# A nanobody against the strand face of a FERM domain-containing protein

The surface this nanobody covers is a set of β-strands and adjoining loops, where aromatic and aliphatic side chains lie beside charged ones. It belongs to a FERM domain-containing protein from unclassified Planctomycetota. Every structure and binding outcome here is a computer prediction rather than a measurement.

Target: MVTCYHRLDNLEDLRQYVYSTLCKHSQLELGAYQMTEMTLLRGQRPCGVYFCVYGPRKMRLSAIWDSDRNLVLFYDSAGERFQKTQLASGPRLRSIAA

Starting binder: QVQLVESGGGLVQVGGSLRLSCVVSGSTISSNPIGWYRQAPGKRREMVADIFPGDITDYAGSVKGRFTISRDNAKKTSYLQMNNVKPEDTGVYYCRLVGLPEYWGQGTQVTVSS

Structure prediction before any mutation:
């Protein structure tokens, strides 16, 4: 499992980073596969985003953005974490809510 | 504390059926994706099925048309109905509650005999 550090300014940059990271890990052509997203809740409070990319051969890749920790966790098709990215900047619900 | 407990595994004949259950305690399940995975001895774990809020489902190609994932939010339980089982379906079946943090069950063994 790899630990990375990265700098992002907004949610769209996060989406692009997540998409490219998932696609590059599994050698998927960028733009050829859709990524979906779903807000994760703790009670009624948004706490993160669950991203999924659906590729060939029943490959489903995923990532979870933990907005409280500003951390992105990346998972392969086995559900095994292959990368953790600590964001130095980016959208942070806790920071925004202060 | 959130716990996931799989049950319903056992020995099943080729072509038979088996229903697995994943009971979640310590959390509701209505707002979280739930997944089922399996691992055969000496193989990597693989996704079998997912169910999302709104009961949107997705399946691995090897089980599509034979397996059905479902859930009962009131009972905080996900089910995996396994029909027309094959020897390749032998393995330990795990459920996963997607969230922060994510949770995994301990697994239930399914053995398909010829």

Numbering runs sequentially along each chain, not by an antibody scheme. At the start, the binder's CDR1 and CDR2 loops cover target M38, Y50 and Y54, while CDR3 reaches from target L40 to Y75. The framework meets the target loop from D76 to E80. All mutations are in the binder.

## The edges of the binding loops

Problem: The candidate carries N to V at position 32 and P to G at position 101. Binder N32 has no steady target contact, and P101 grazes target R42. How does it bind compared with the starting design?

Solution: It is predicted to bind far more weakly, with no reliable placement on the target. Glycine may loosen CDR3, but this pair cannot separate the two effects.

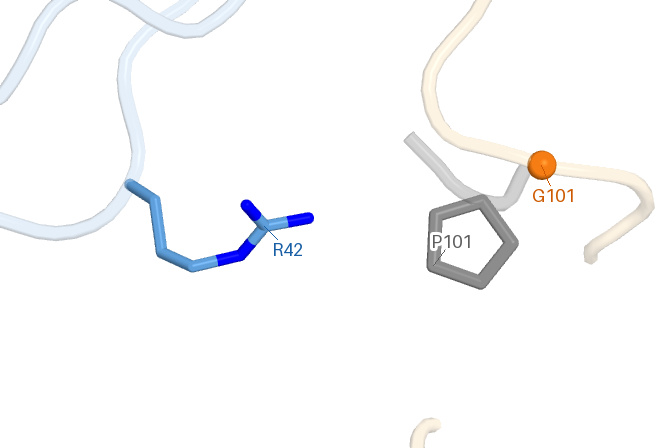
P to G at position 101, overlaid on the earlier pose near target R42, with the old side chain gray, the new orange and target residues blue. Only one of the repeated predictions is pictured each time, with dashes for its possible hydrogen bonds; the discussion ignores those that don't recur across predictions.

Problem: Consider N to V at position 32 alone, in CDR1. Does replacing this residue, which has no steady partner, raise, lower or preserve binding?

Solution: It lowers predicted binding sharply, again leaving no dependable pose. The asparagine may support the loop's shape in a way that branched valine cannot.

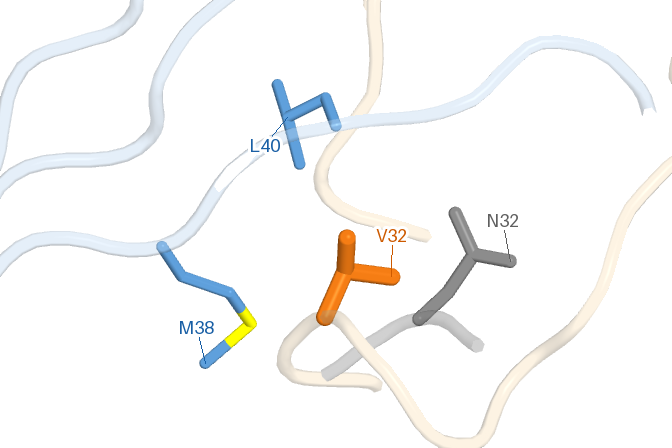
N to V at position 32, near target M38 and L40.

Problem: In CDR2, P53 rests against target M38. Does P to S at position 53 weaken the interaction?

Solution: Yes, the modelled interaction weakens. Serine only brushes M38, although binder S31, P33 and F52 gain contacts with target L41, L40 and M38, respectively. Proline's rigid, nonpolar ring probably suits the methionine better.

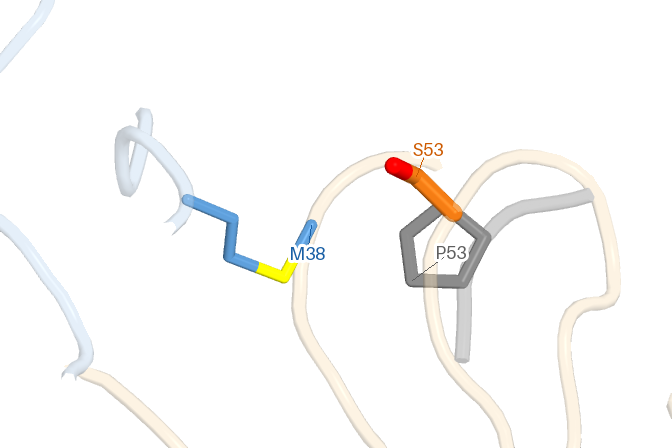
P to S at position 53, beside target M38.

Problem: Also in CDR2, D58 lies against target Y54. How does a candidate with D to Y at position 58 compare with the running best?

Solution: It is predicted to bind more tightly and becomes the running best. Y58 still meets target Y54, which gains a hydrogen bond from binder D50. An aromatic ring is plausibly a better neighbour for tyrosine than a carboxylate.

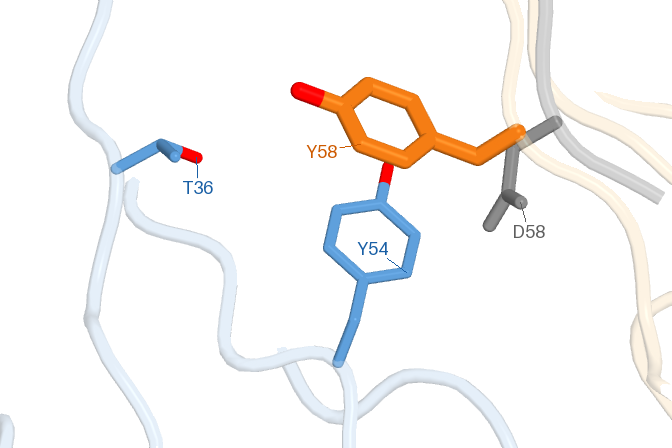
D to Y at position 58, with target T36 and Y54.

Problem: Consider N to V at position 32 with binder Y58 in place and N32 still lacking a steady contact. Does binding rise, fall or hold?

Solution: Predicted binding falls. Valine skims target M38, apparently too little to repay the loss of asparagine.

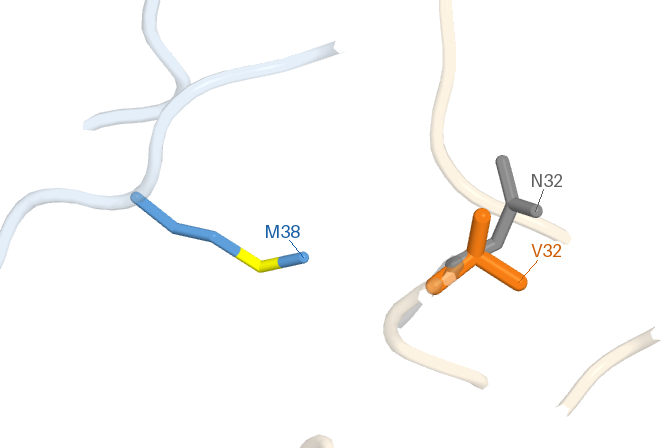
N to V at position 32, near target M38.

## Across the strands, around target Y50, Y54 and I64

Problem: In CDR3, V98 sits against target Y50. Does V to W at position 98 weaken the interaction?

Solution: Yes, the computed interaction weakens greatly. Tryptophan reaches target Y50, I64 and Y75, and binder R96 and E102 gain polar contacts. However, framework Y37 loses target G79, and R45 loses its hydrogen bond to the backbone of target A78. The bulky ring may shift how the binder sits.

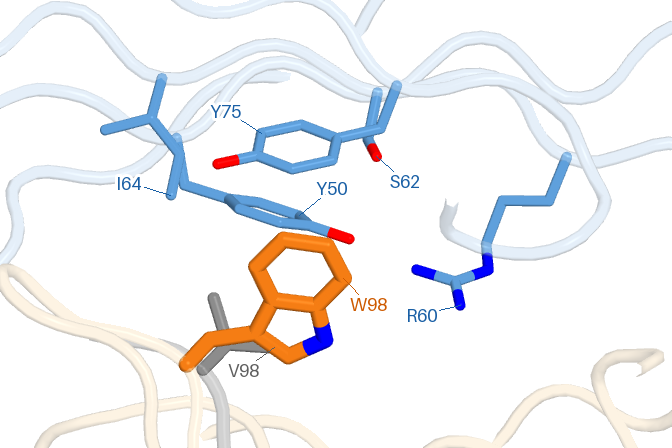
V to W at position 98, among target Y50, R60, S62, I64 and Y75.

Problem: Binder D50 forms a salt bridge with target R60 and a hydrogen bond with Y54. Binder L100 touches target L40, C47, I64 and D66, and its backbone bonds to R42. How does binding change with D to E at position 50 and L to F at position 100?

Solution: It is predicted to be far weaker. E50 keeps the salt bridge but trades target Y54 for Y50. F100 spreads onto target G48 and W65 but lacks the backbone bond, and binder W104 leaves target G79. Either larger side chain could disturb the fit.

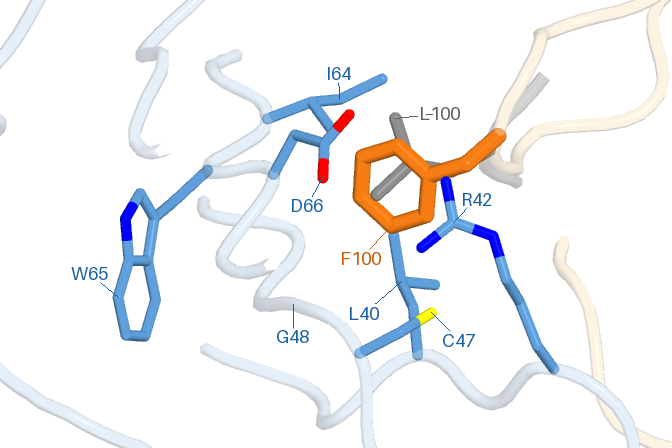
L to F at position 100, with target L40, R42, C47, G48, I64, W65 and D66.

Problem: Consider Y to K at position 58 and V to T at position 98, where the old residues meet target Y54 and Y50, respectively. Is binding raised, lowered or preserved?

Solution: It is greatly lowered in the prediction. Both contacts persist, but binder L100 loses target L40. Each mutation puts a more polar group against an aromatic ring, and either could be costly.

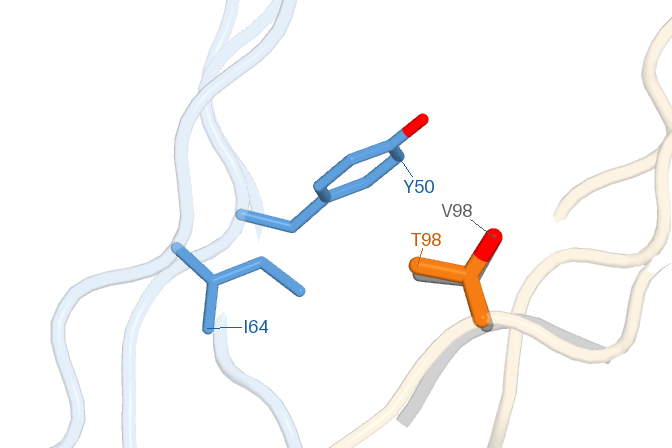
V to T at position 98, near target Y50 and I64.

Problem: Binder F52 leans on target Y50, while G99 grazes target L40 and I64. Do F to M at position 52 and G to I at position 99 weaken the interaction?

Solution: Yes, it is predicted to weaken. M52 touches target M38 and Y50, and binder R96 and V98 gain contacts, but I99 finds no steady partner. Losing either the aromatic ring or glycine's backbone freedom may outweigh the gains.

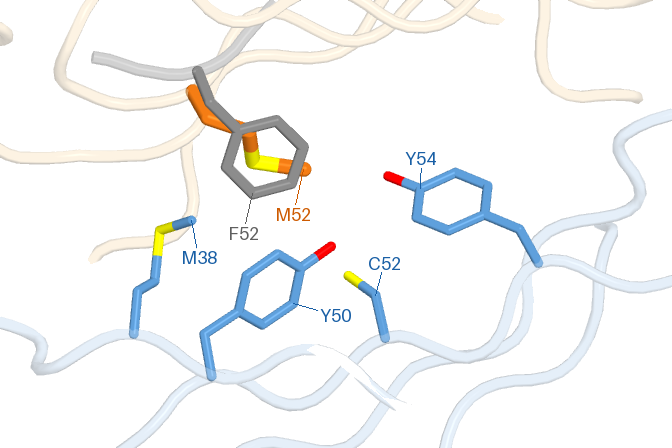
F to M at position 52, with target M38, Y50, C52 and Y54.

Problem: Binder V98 meets target Y50, and L100 occupies the patch around target L40, C47 and I64. How does a candidate with V to I at position 98 and L to F at position 100 bind?

Solution: It is expected to bind far more weakly than the running best, and no trustworthy pose emerges. Enlarging both residues may crowd CDR3.

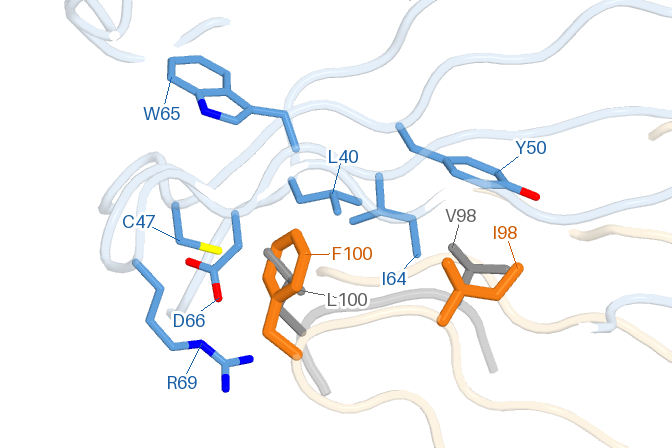
V to I at position 98 and L to F at position 100, near target L40, C47, Y50 and I64.

Problem: Consider Y to M at position 58, replacing the ring beside target Y54. Does it raise, lower or preserve binding?

Solution: It lowers modelled binding steeply, although methionine still touches Y54. Nonpolar contact alone seems insufficient, which suggests that tyrosine's flat ring or its hydroxyl matters.

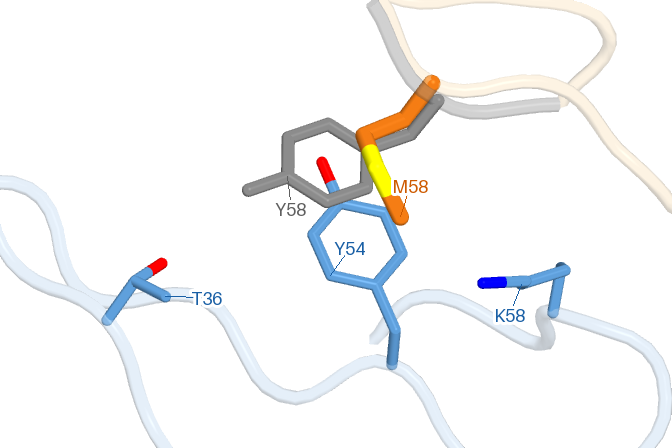
Y to M at position 58, with target T36, Y54 and K58.

Problem: Does V to A at position 98, shortening the side chain against target Y50, weaken the interaction?

Solution: Yes, the predicted loss is large. Alanine still reaches Y50, and binder F52 regains target C52, but a lone methyl group probably fills the space poorly.

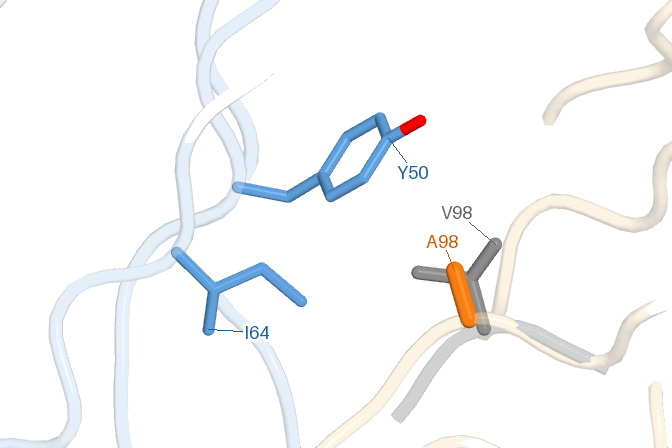
V to A at position 98, near target Y50 and I64.

Problem: Binder L100 contacts target L40, R42, C47, I64 and D66, while E102 lies against target Y75. How does binding compare after L to F at position 100 and E to F at position 102?

Solution: It is predicted to be tighter, and both mutations join the running best. F100 loses the backbone bond but adds packing against target R42 and G48. F102 covers target Y50, I64 and Y75, with a backbone hydrogen bond to Y75. Binder V98 gains target L40 and I64, while D50 loses its bond to target Y54. A ring likely suits this hydrophobic patch better than glutamate does, though neither mutation is tested alone.

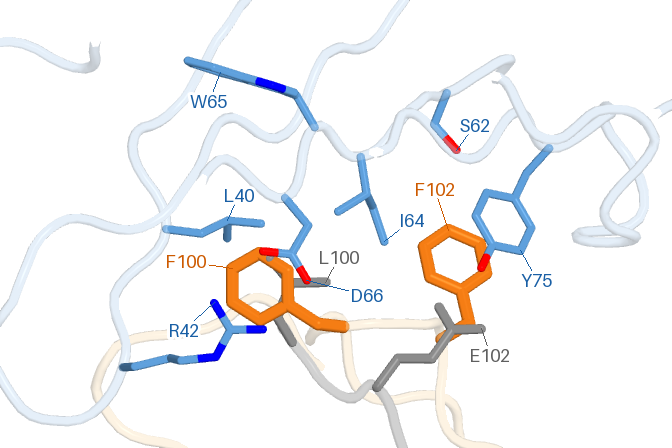
L to F at position 100 and E to F at position 102, with target L40, R42, I64, D66 and Y75.

## The strand carrying target M38 and L40

Problem: In CDR1, S30 has no steady contact and N32 now brushes target L40. Do S to N at position 30 and N to V at position 32 raise, lower or preserve binding?

Solution: They lower predicted binding greatly. N30 hydrogen-bonds to the target backbone at L41 and G43, V32 grazes target M38 and L40, and binder I29 gains packing. Meanwhile, V98 loses target I64 and F100 loses target G48. The new CDR1 contacts may come at the expense of CDR3.

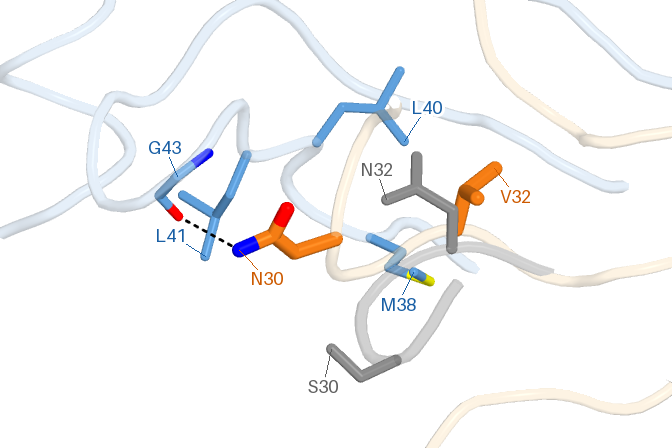
S to N at position 30 and N to V at position 32, with the old binder overlaid on the new pose near target M38, L40, L41 and G43.

Problem: Binder N32 skims target L40, and P53 rests on target M38. Do N to V at position 32 and P to N at position 53 weaken the interaction?

Solution: Yes, the computed interaction is far weaker, and the binder's placement is uncertain. Both positions have suffered from single mutations, so both may contribute.

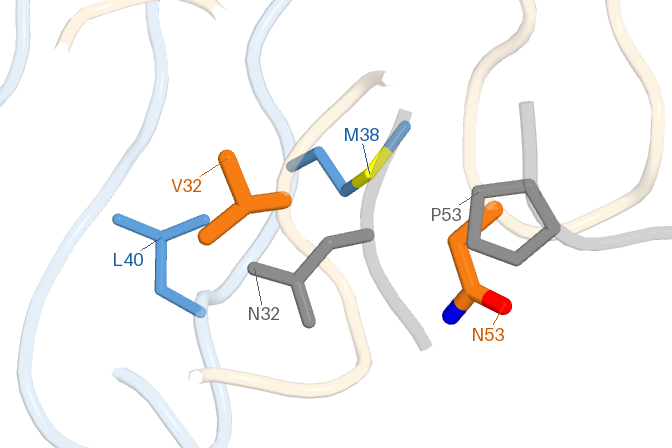
N to V at position 32 and P to N at position 53, near target M38 and L40.

Problem: Binder P33 touches target M38 and Y50, and V98 touches target L40, Y50 and I64. How does a candidate with P to V at position 33 and V to I at position 98 compare?

Solution: It is predicted to bind far more weakly, with no convincing pose. Lost CDR1 rigidity or crowding at position 98 could be responsible.

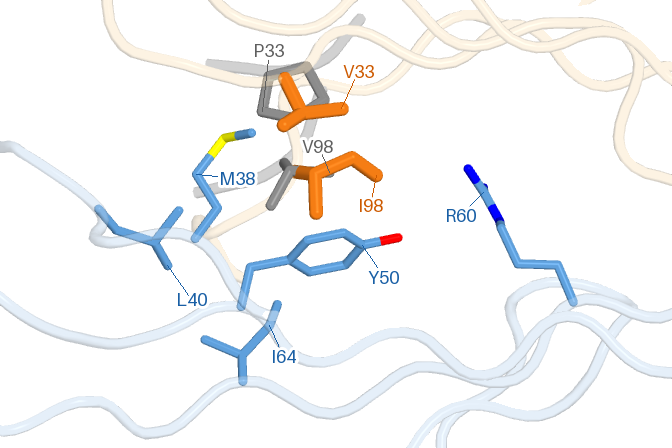
P to V at position 33 and V to I at position 98, among target M38, L40, Y50, R60 and I64.

Problem: Consider P to V at position 53 and F to I at position 100. The proline meets target M38, and the phenylalanine spans the patch around target L40, C47 and I64. Does binding rise, fall or hold?

Solution: Modelled binding falls sharply, leaving no reliable contacts to inspect. Both replacements are hydrophobic, so shape probably matters at one or both sites.

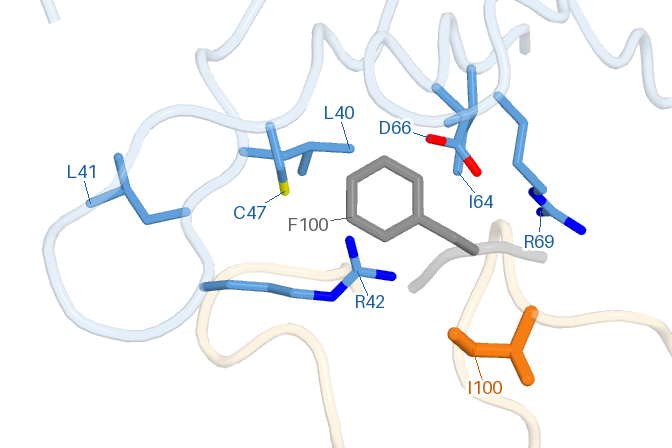
F to I at position 100, with target L40, R42, C47, I64 and D66.

## The flanks at target K58 and Y75

Problem: In CDR2, Y59 makes only glancing contact with target K58. Does Y to T at position 59 weaken the interaction?

Solution: Yes, it weakens in the prediction. Threonine has no steady target contact, but so small a change in contacts does not readily explain the result.

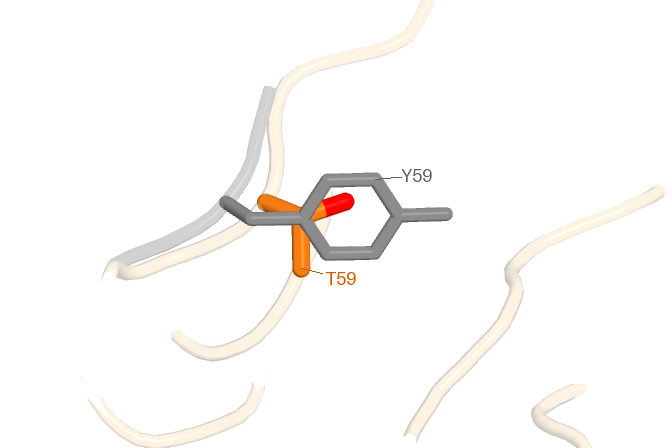
Y to T at position 59, with no target residue near enough to draw.

Problem: Binder P101 lightly touches target I64, L73, Y75 and R81, while F102 covers target Y50, I64 and Y75. How does binding compare after P to L at position 101 and F to V at position 102?

Solution: It is expected to be far weaker, and the binder cannot be placed with confidence. CDR3 may miss proline's constraint, the broad aromatic ring, or both.

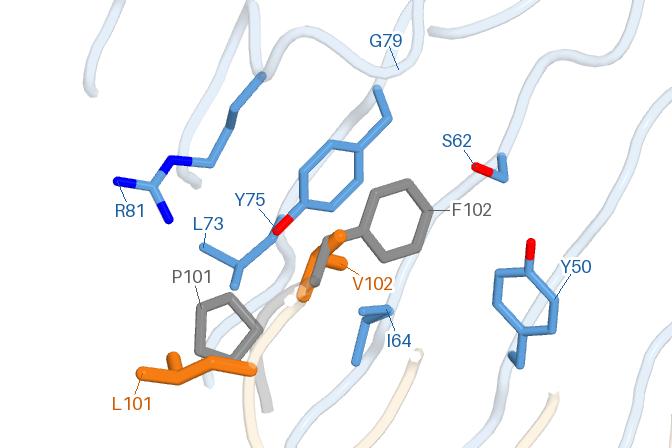
P to L at position 101 and F to V at position 102, overlaid on the earlier pose near target Y50, I64, L73, Y75 and R81.

## The whole interface

The best design carries D to Y at position 58, L to F at position 100 and E to F at position 102. Its interface is confidently modelled, and its predicted binding is far better than the starting design's.

Final binder: QVQLVESGGGLVQVGGSLRLSCVVSGSTISSNPIGWYRQAPGKRREMVADIFPGDITYYAGSVKGRFTISRDNAKKTSYLQMNNVKPEDTGVYYCRLVGFPFYWGQGTQVTVSS

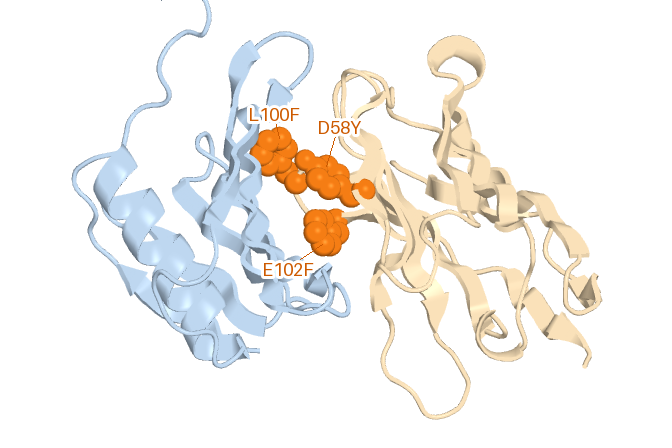
The final complex, with the target pale blue, the binder pale orange and the mutated side chains as orange spheres.

What does this target want from a binder? The predictions favor aromatic side chains across its strands: tyrosine at binder position 58 against target Y54, and phenylalanines together at 100 and 102 over target L40, Y50, I64 and Y75. Phenylalanine at 100 loses in its other pairings. Position 98 favors valine, since tryptophan and alanine each do far worse, as do the pairs containing threonine or isoleucine.

Around this core, the favored design keeps binder P33, F52 and P53 against target M38, and the salt bridge from binder D50 to target R60. Framework R44 and R45 pair with target D76 and E80, while Y37 and W104 rest on the same loop.

The predictions argue against valine at 32, serine at 53, methionine at 58 and threonine at 59. They also caution against treating residues with little target contact as free to change, or adding contacts that displace those already made by CDR3 and the framework.